The surface this nanobody covers lies where strands meet a helix in a LytTR family transcriptional regulator from Spirosoma. It mixes leucine, valine and proline with a histidine and several charged side chains. All structures and binding outcomes here are computed estimates, and none has been tested in the lab.

Target sequence: MFPVSTQEAAYFTIEDGLSCMITFDGRKLPLSQTLDVIEEQLDPHQFYRANRQYLIAFGAVKEVEPYYTRKLAVKLKSVKSETVFVSREKSTSFLHWLENR

Starting nanobody: DVQLQESGGGLVQAGGSLRLSCAASGSIFGFITMGWWRQAPGKEREFVARILMGYSTELADSVKGRFTISIDSAENTLALQMNRLKPEDTAVYYCFAIYRRKYWGQGTQVTVSS

Predicted structure:
């Protein structure tokens, strides 16, 4: 299904309208499936749909900060040091997901 | 770095009460999450109670109506009031926080005798 093991995936994102797997070692692997379809195939304990553009691995979360009222800014362990935003509506769910280990 | 120090554990008879406190080292303003988890011998750690983003409280079903969680912002401490304690509440109780990163305390033993 995936070009490499999902254990190697730091996150999935959309670039130029295409889904991509970004590995912890920095490879960008294009995928033909949408993030919605990819999400359905992943272990929800290990991956979280942060927003429309990002599906992130637990191991990729570096830091979490408050952002405006009840939103969160999630800094990732990646070469690009991506910041991924979690909406007010999803912040509680995200924190449950992050905590529940 | 934040350090969390629990206090208030001990031995209590069933039906009794204990109040746990968790002190944070340094000033922590803007906690994202503070709460309590517990682990009984031979069991997985389980959620007890949390306060999210300073306002939303949640309790595990097994402790609803018996435990209350609160923050004293002036003292920068988290408290867990435990009433009508049962032998199954016996566990090590860990303070937990998210302030940029996840932090755990060292734990405090609560033992409820029948």
């Amino acid at each position: 299904m995936f070009p490499v093991s999902t254990q190697e995936a730091a996150y999935f994102t959309i670039e130029d309208g295409l889904s991509c797997m970004i590995t912890f070692d920095g490879r960008k692997l294009p995928l033909s499936q949408t993030l919605d379809v990819i999400e359905e195939q992943l272990d929800p304990h290990q991956f979280y749909r942060a927003n429309r553009q990002y599906l992130i691995a637990f191991g990729a979360v570096k830091e979490v900060e408050p952002y405006y009222t009840r939103k969160l800014a999630v800094k990732l362990k990646s070469v690009k040091s991506e910041t991924v935003f979690v909406s007010r509506e999803k912040s509680t769910s995200f924190l449950h997901w992050l905590e529940n280990r | 770095d934040v350090q969390l120090q629990e206090s208030g554990g001990g031995l209590v008879q069933a039906g009794g009460s204990l109040r746990l406190s968790c002190a944070a080292s340094g000033s922590i303003f803007g906690f994202i999450t503070m709460g309590w988890w517990r682990q009984a011998p031979g069991k997985e750690r389980e959620f007890v109670a949390r306060i999210l983003m300073g306002y939303s409280t949640e309790l595990a079903d097994s402790v609803k109506g018996r435990f209350t969680i609160s923050i004293d912002s002036a003292e920068n401490t988290l408290a867990l009031q435990m009433n009508r304690l049962k032998p199954e509440d016996t566990a090590v109780y860990y303070c937990f926080a998210i302030y940029r990163r996840k932090y755990w305390g060292q734990g405090t033993q609560v033992t409820v005798s029948s």

Residues are numbered sequentially along each chain, with no antibody numbering scheme. The target's strands supply E63, V64, E65, P66 and L72, its helix supplies T92, L95, H96, L98 and E99, and its R70 sits in a loop. Every mutation is in the binder, and each variant is compared with the baseline, the best design up to that point.

The I32G variant is predicted to associate with the target less readily than the starting baseline. Binder I32, in CDR1, rests against target V64, E65, P66, L72 and L95, spanning strands and helix. Glycine removes that side chain and loosens the backbone, either of which could hurt, though the variant cannot be placed reliably on the target.

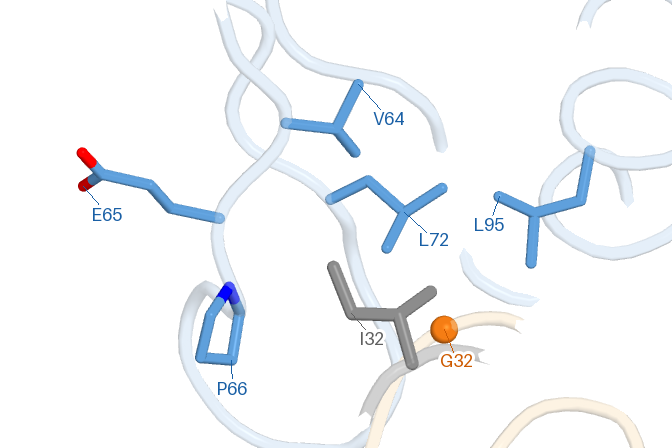
I32G beside target V64, E65, P66, L72 and L95, with the old side chain in gray, the new residue in orange and target residues in blue. Only one of the repeated predictions is pictured each time, with dashes for its possible hydrogen bonds; the discussion ignores those that don't recur across predictions.

Introduced into this binder, R100N impairs predicted binding. In CDR3, R100 makes a backbone-to-backbone hydrogen bond with target V64 and a salt bridge with target E65. Asparagine could in principle keep the backbone bond, but it is shorter and uncharged, so losing the salt bridge is a plausible cause. Its actual contacts are uncertain.

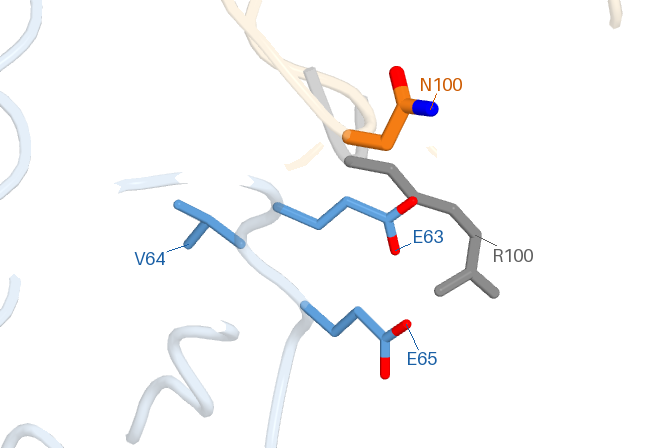
R100N beside target E63, V64 and E65.

The combination I32V+Y55P+K102H reduces expected affinity. Valine shortens binder I32, proline removes the CDR2 tyrosine that leans on and hydrogen-bonds to target R70, and histidine replaces a CDR3 lysine bonded to the backbone of target L98. With three changes and no dependable bound structure, the loss cannot be assigned to any one.

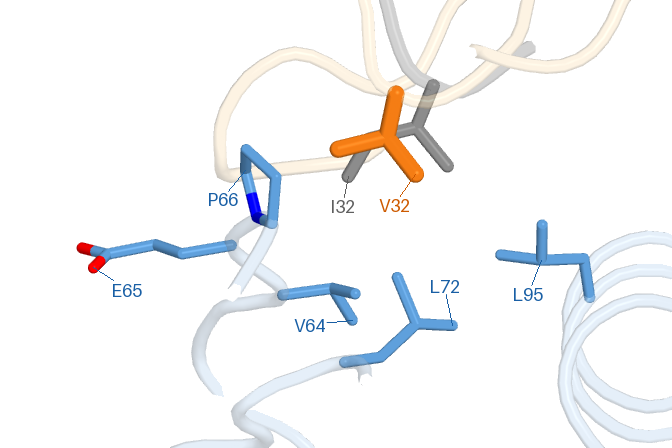
I32V among target V64, E65, P66, L72 and L95.

After I32L+Y55I+F96E, modeled binding moves sharply downward. Leucine changes the branching at binder position 32, and isoleucine lacks the hydroxyl of Y55. Binder F96, in CDR3, lies against target E99, so a glutamate there could bring like charges together. That remains a guess, since the mutations come together and no clear binding pose emerges.

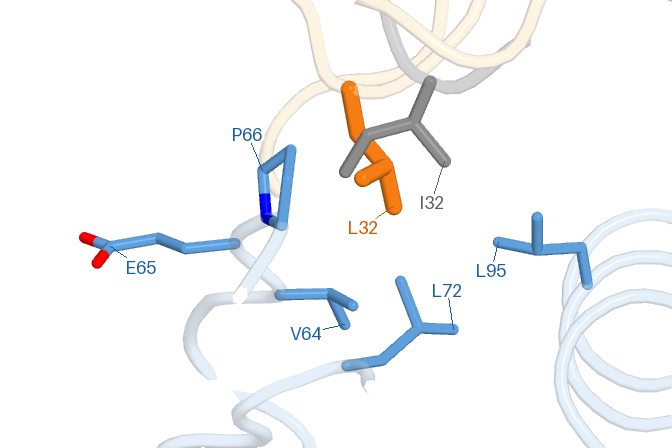
I32L among target V64, E65, P66, L72 and L95.

When M53F is modeled, the complex is stabilized. The CDR2 methionine touches target R70 and L72, and phenylalanine keeps both while also reaching target S91 and L95. A broad, rigid ring probably fills this space between strand and helix better than a flexible chain does. M53F joins the baseline.

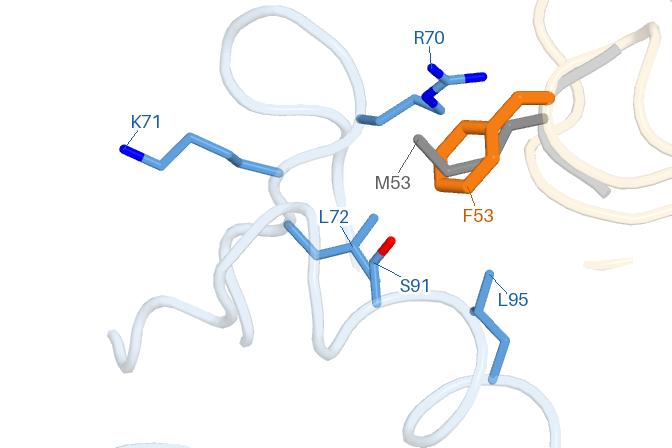
M53F with target R70, K71, L72, S91 and L95.

The T33S+F53L+F96L variant is expected to bind less readily than the baseline. Binder S33 gains a hydrogen bond to target E99 while framework W37 loses its own, and binder L96 still touches that glutamate. Leucine at position 53 holds none of the ring's contacts steadily, suggesting that hydrophobicity without reach is insufficient there, although its effect is not isolated.

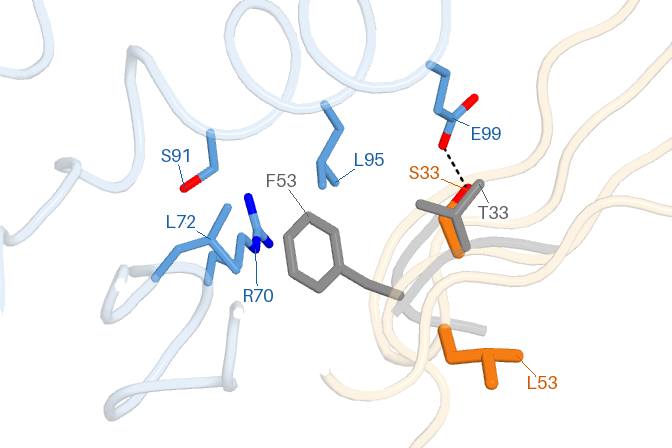
F53L and T33S with target R70, L72, S91, L95 and E99.

Introducing Y55N+F96P+I98T severely impairs predicted binding. The binder gives up two aromatic rings, including the one against target E99, and an isoleucine that grazes target L95 and L98. Proline may also distort the base of CDR3, but the modeled complex is too uncertain to separate these possibilities.

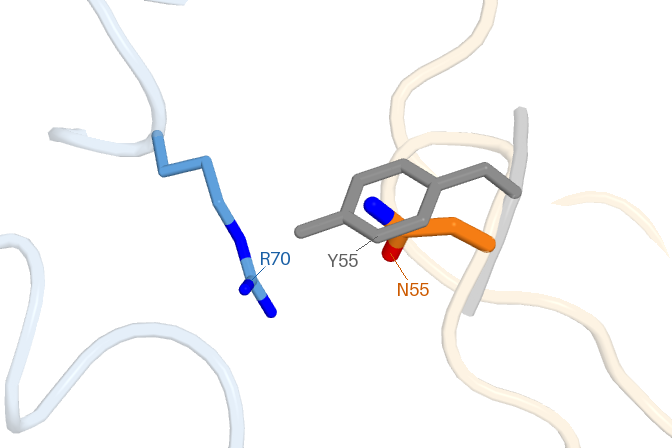
Y55N next to target R70.

The S56I substitution is roughly neutral for computed affinity. Serine at this CDR2 position has no lasting target contact, whereas isoleucine settles against target R70. Meanwhile binder Y55 loses both its packing and its hydrogen bond with that arginine, which looks like an even trade. The baseline keeps serine.

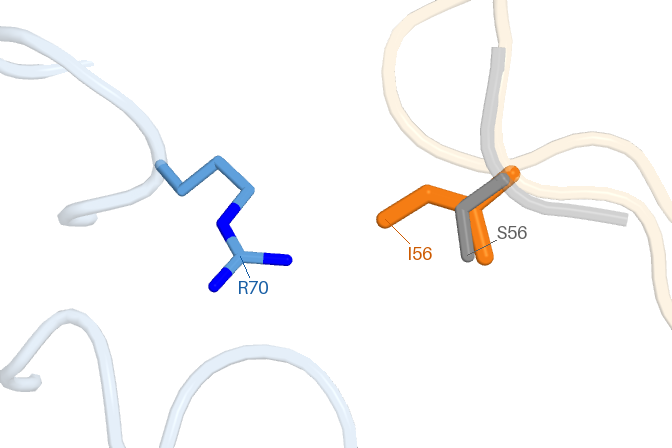
S56I next to target R70.

With K102W, predicted binding moves neither clearly up nor down. Tryptophan gives up lysine's hydrogen bond to the backbone of target L98 and spreads across target F58, V61 and L98. Elsewhere, binder W37 and F47 gain contact with target H96, while binder F53, Y55 and E58 each lose an interaction. The shifts may cancel, and the mutation is not kept.

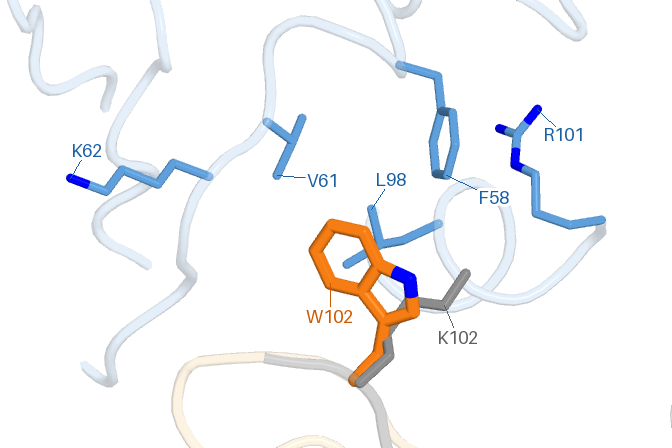
K102W with target F58, V61, K62, L98 and R101.

Modeling R101I strongly destabilizes the complex. The binder's R101, in CDR3, only brushes target K62 and E63, so its contacts do not explain so large a loss, and the variant has no trustworthy pose. Its positive charge near the target's glutamates, or its influence on loop shape, may matter.

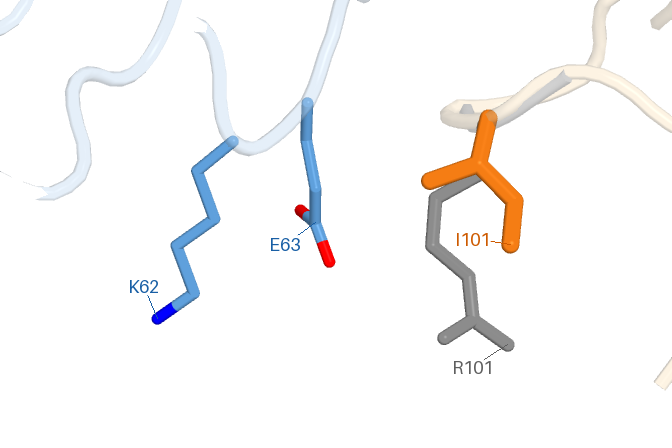
Binder R101I near target K62 and E63.

The R50K+Y55D+R100L variant is predicted to associate far less readily than the baseline. Binder R50, in CDR2, hydrogen-bonds to target H96 and forms a salt bridge with target E99, and lysine keeps the charge without arginine's forked bonding geometry. The other two mutations make the binder more negative opposite a glutamate-rich surface. Any of these could contribute, and the new contacts remain unresolved.

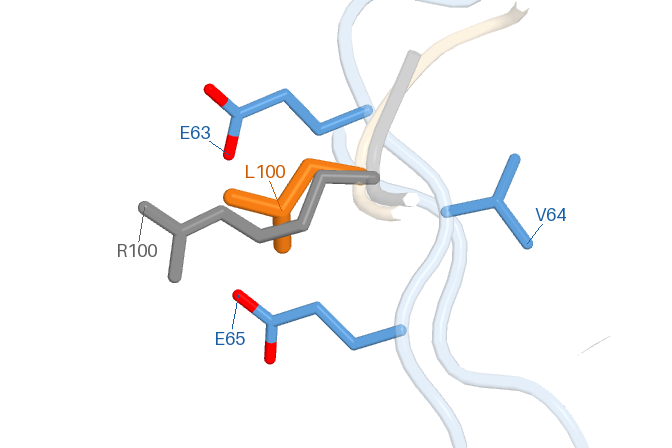
R100L beside target E63, V64 and E65.

Placed in the baseline, I32Y greatly impairs modeled binding. Tyrosine still meets target V64, P66, L72 and L95 but loses E65. Binder R50 also loses its hydrogen bond to target H96, even as CDR3 picks up contacts along the helix. Taken with the glycine result, this suggests a site that suits a medium-sized side chain and accepts a large ring only by shifting the interface.

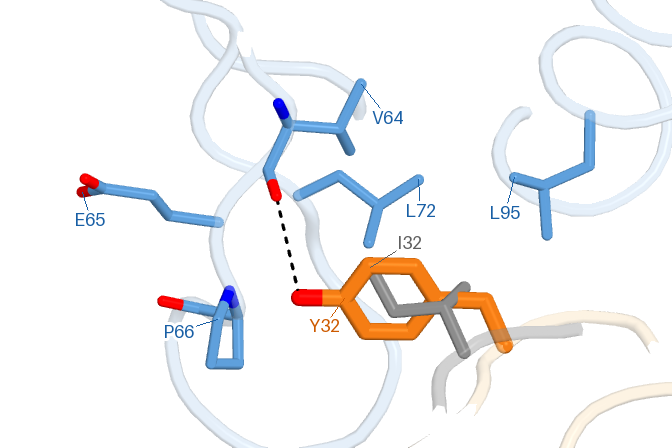
I32Y among target V64, E65, P66, L72 and L95.

The K102L substitution greatly enhances predicted affinity. Lysine lies against target L98 and bonds to its backbone, while leucine rests against E99 and R101 of the target. Both charged residues have nonpolar stems that a compact hydrophobic side chain could cover. Since tryptophan brings no gain, shape probably matters too, though the contacts alone do not account for the size of the effect. K102L is carried forward.

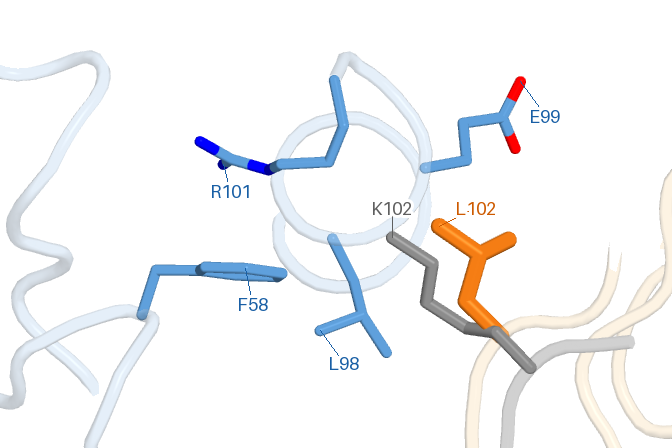
K102L with target F58, L98, E99 and R101.

After T33A+S56I+E58N, computed binding moves upward. Binder A33 drops threonine's faint contacts, I56 leans on target R70, and N58 exchanges a hydrogen bond to target H96 for a glancing touch on target T92. Framework W37 and F47 now meet that histidine, and binder R100 regains its salt bridge with target E65. S56I alone is neutral in an earlier baseline, so the gain may come from the other mutations or from the combination. All three enter the baseline.

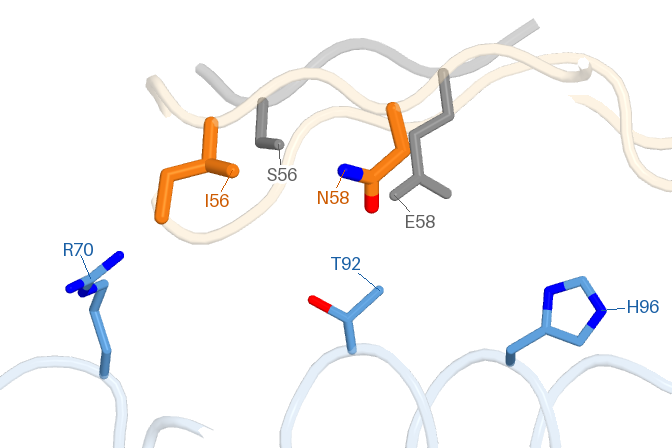
E58N and S56I with target R70, T92 and H96.

When I56S+N58E+L102K is modeled, the complex is heavily destabilized. These reversions restore hydrogen bonds to target H96 and the backbone of target L98. They also cost packing, including binder I56 against target R70, binder W37 and F47 against target H96, and binder W104 against target E99. Close packing seems to be worth more here than the recovered bonds, and the earlier K102L result points to position 102 as one contributor.

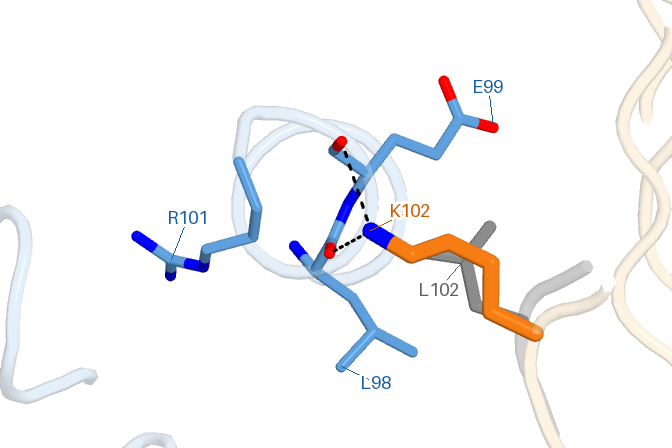
L102K with target L98, E99 and R101.

The I32V+A33S+I98G variant is expected to bind far less readily than the baseline. Valine trims the CDR1 side chain spanning strands and helix, serine adds a hydroxyl next door, and glycine removes a CDR3 side chain that skims target L95, L98 and E99. An underfilled interface or a floppier loop could be responsible, but no reliable pose is available to tell.

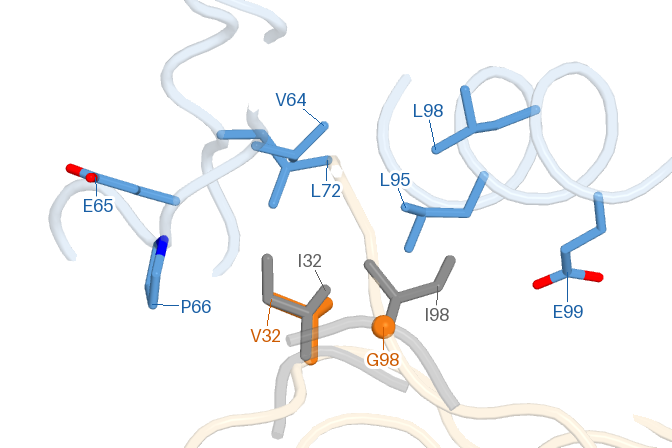
I32V and I98G laid onto the baseline's pose, with target V64, E65, P66, L72, L95, L98 and E99.

In this binder, L102F severely impairs predicted binding. Phenylalanine touches target E99 as leucine does, but framework W104 loses its contact with that glutamate. The ring may crowd its neighbor. Neither aromatic residue tried at position 102 reproduces leucine's benefit, which suggests a preference for a smaller aliphatic shape.

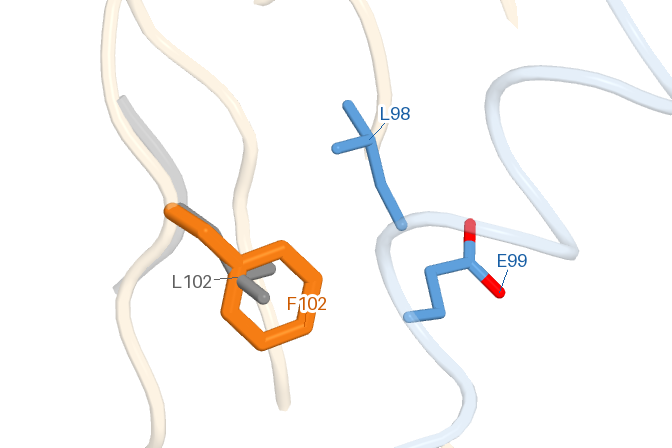
L102F beside target L98 and E99.

The F31V substitution leaves expected affinity about the same. Neither side chain at this CDR1 position holds a steady contact with the target, which probably explains the tolerance. Binder I98 gains packing against target E99 without evident benefit, and the baseline keeps F31.

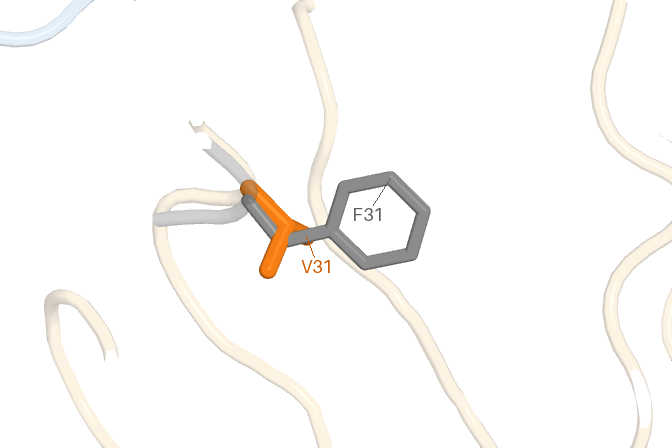
F31V, with no target residue near enough to be drawn.

The best design overall carries T33A+M53F+S56I+E58N+K102L. It is predicted to bind far better than the starting nanobody, and its interface is modeled with confidence.

Final nanobody: DVQLQESGGGLVQAGGSLRLSCAASGSIFGFIAMGWWRQAPGKEREFVARILFGYITNLADSVKGRFTISIDSAENTLALQMNRLKPEDTAVYYCFAIYRRLYWGQGTQVTVSS

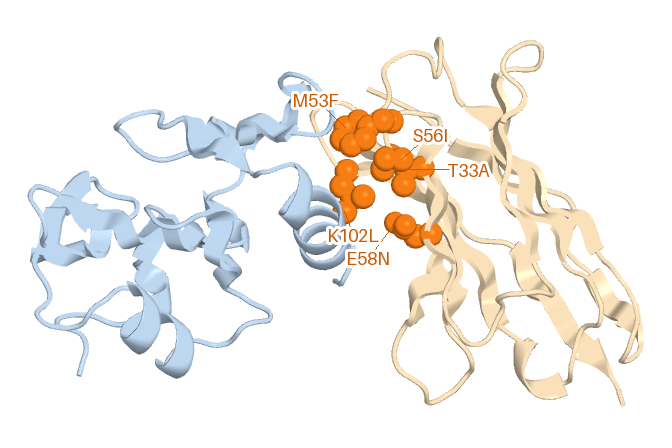
The whole final complex, with the target in pale blue, the binder in pale orange and the side chains that differ from the start as orange spheres.

The predictions favor a binder with carefully sized hydrophobic side chains: isoleucine at 32 between the target's strands and helix, phenylalanine at 53 against target R70 and L72, and leucine at 102 against target E99. Around target H96 and E99, the preferred design gathers the aromatic rings of binder W37, F47, F96 and W104. Its arginines answer the target's acids, with binder R50 pairing with target E99, binder R100 with target E63 and E65, and binder R101 with target E63. Binder A33, I56 and N58 are favored as a set.

The same predictions argue against glycine or tyrosine at binder position 32, lysine or an aromatic ring in place of L102, and giving up the arginines at 100 and 101. Variants that replace binder R50, Y55 or F96 also fare poorly, though always alongside other mutations. On this surface, the models suggest that an extra hydrogen bond is a poor bargain when it costs well-fitted packing.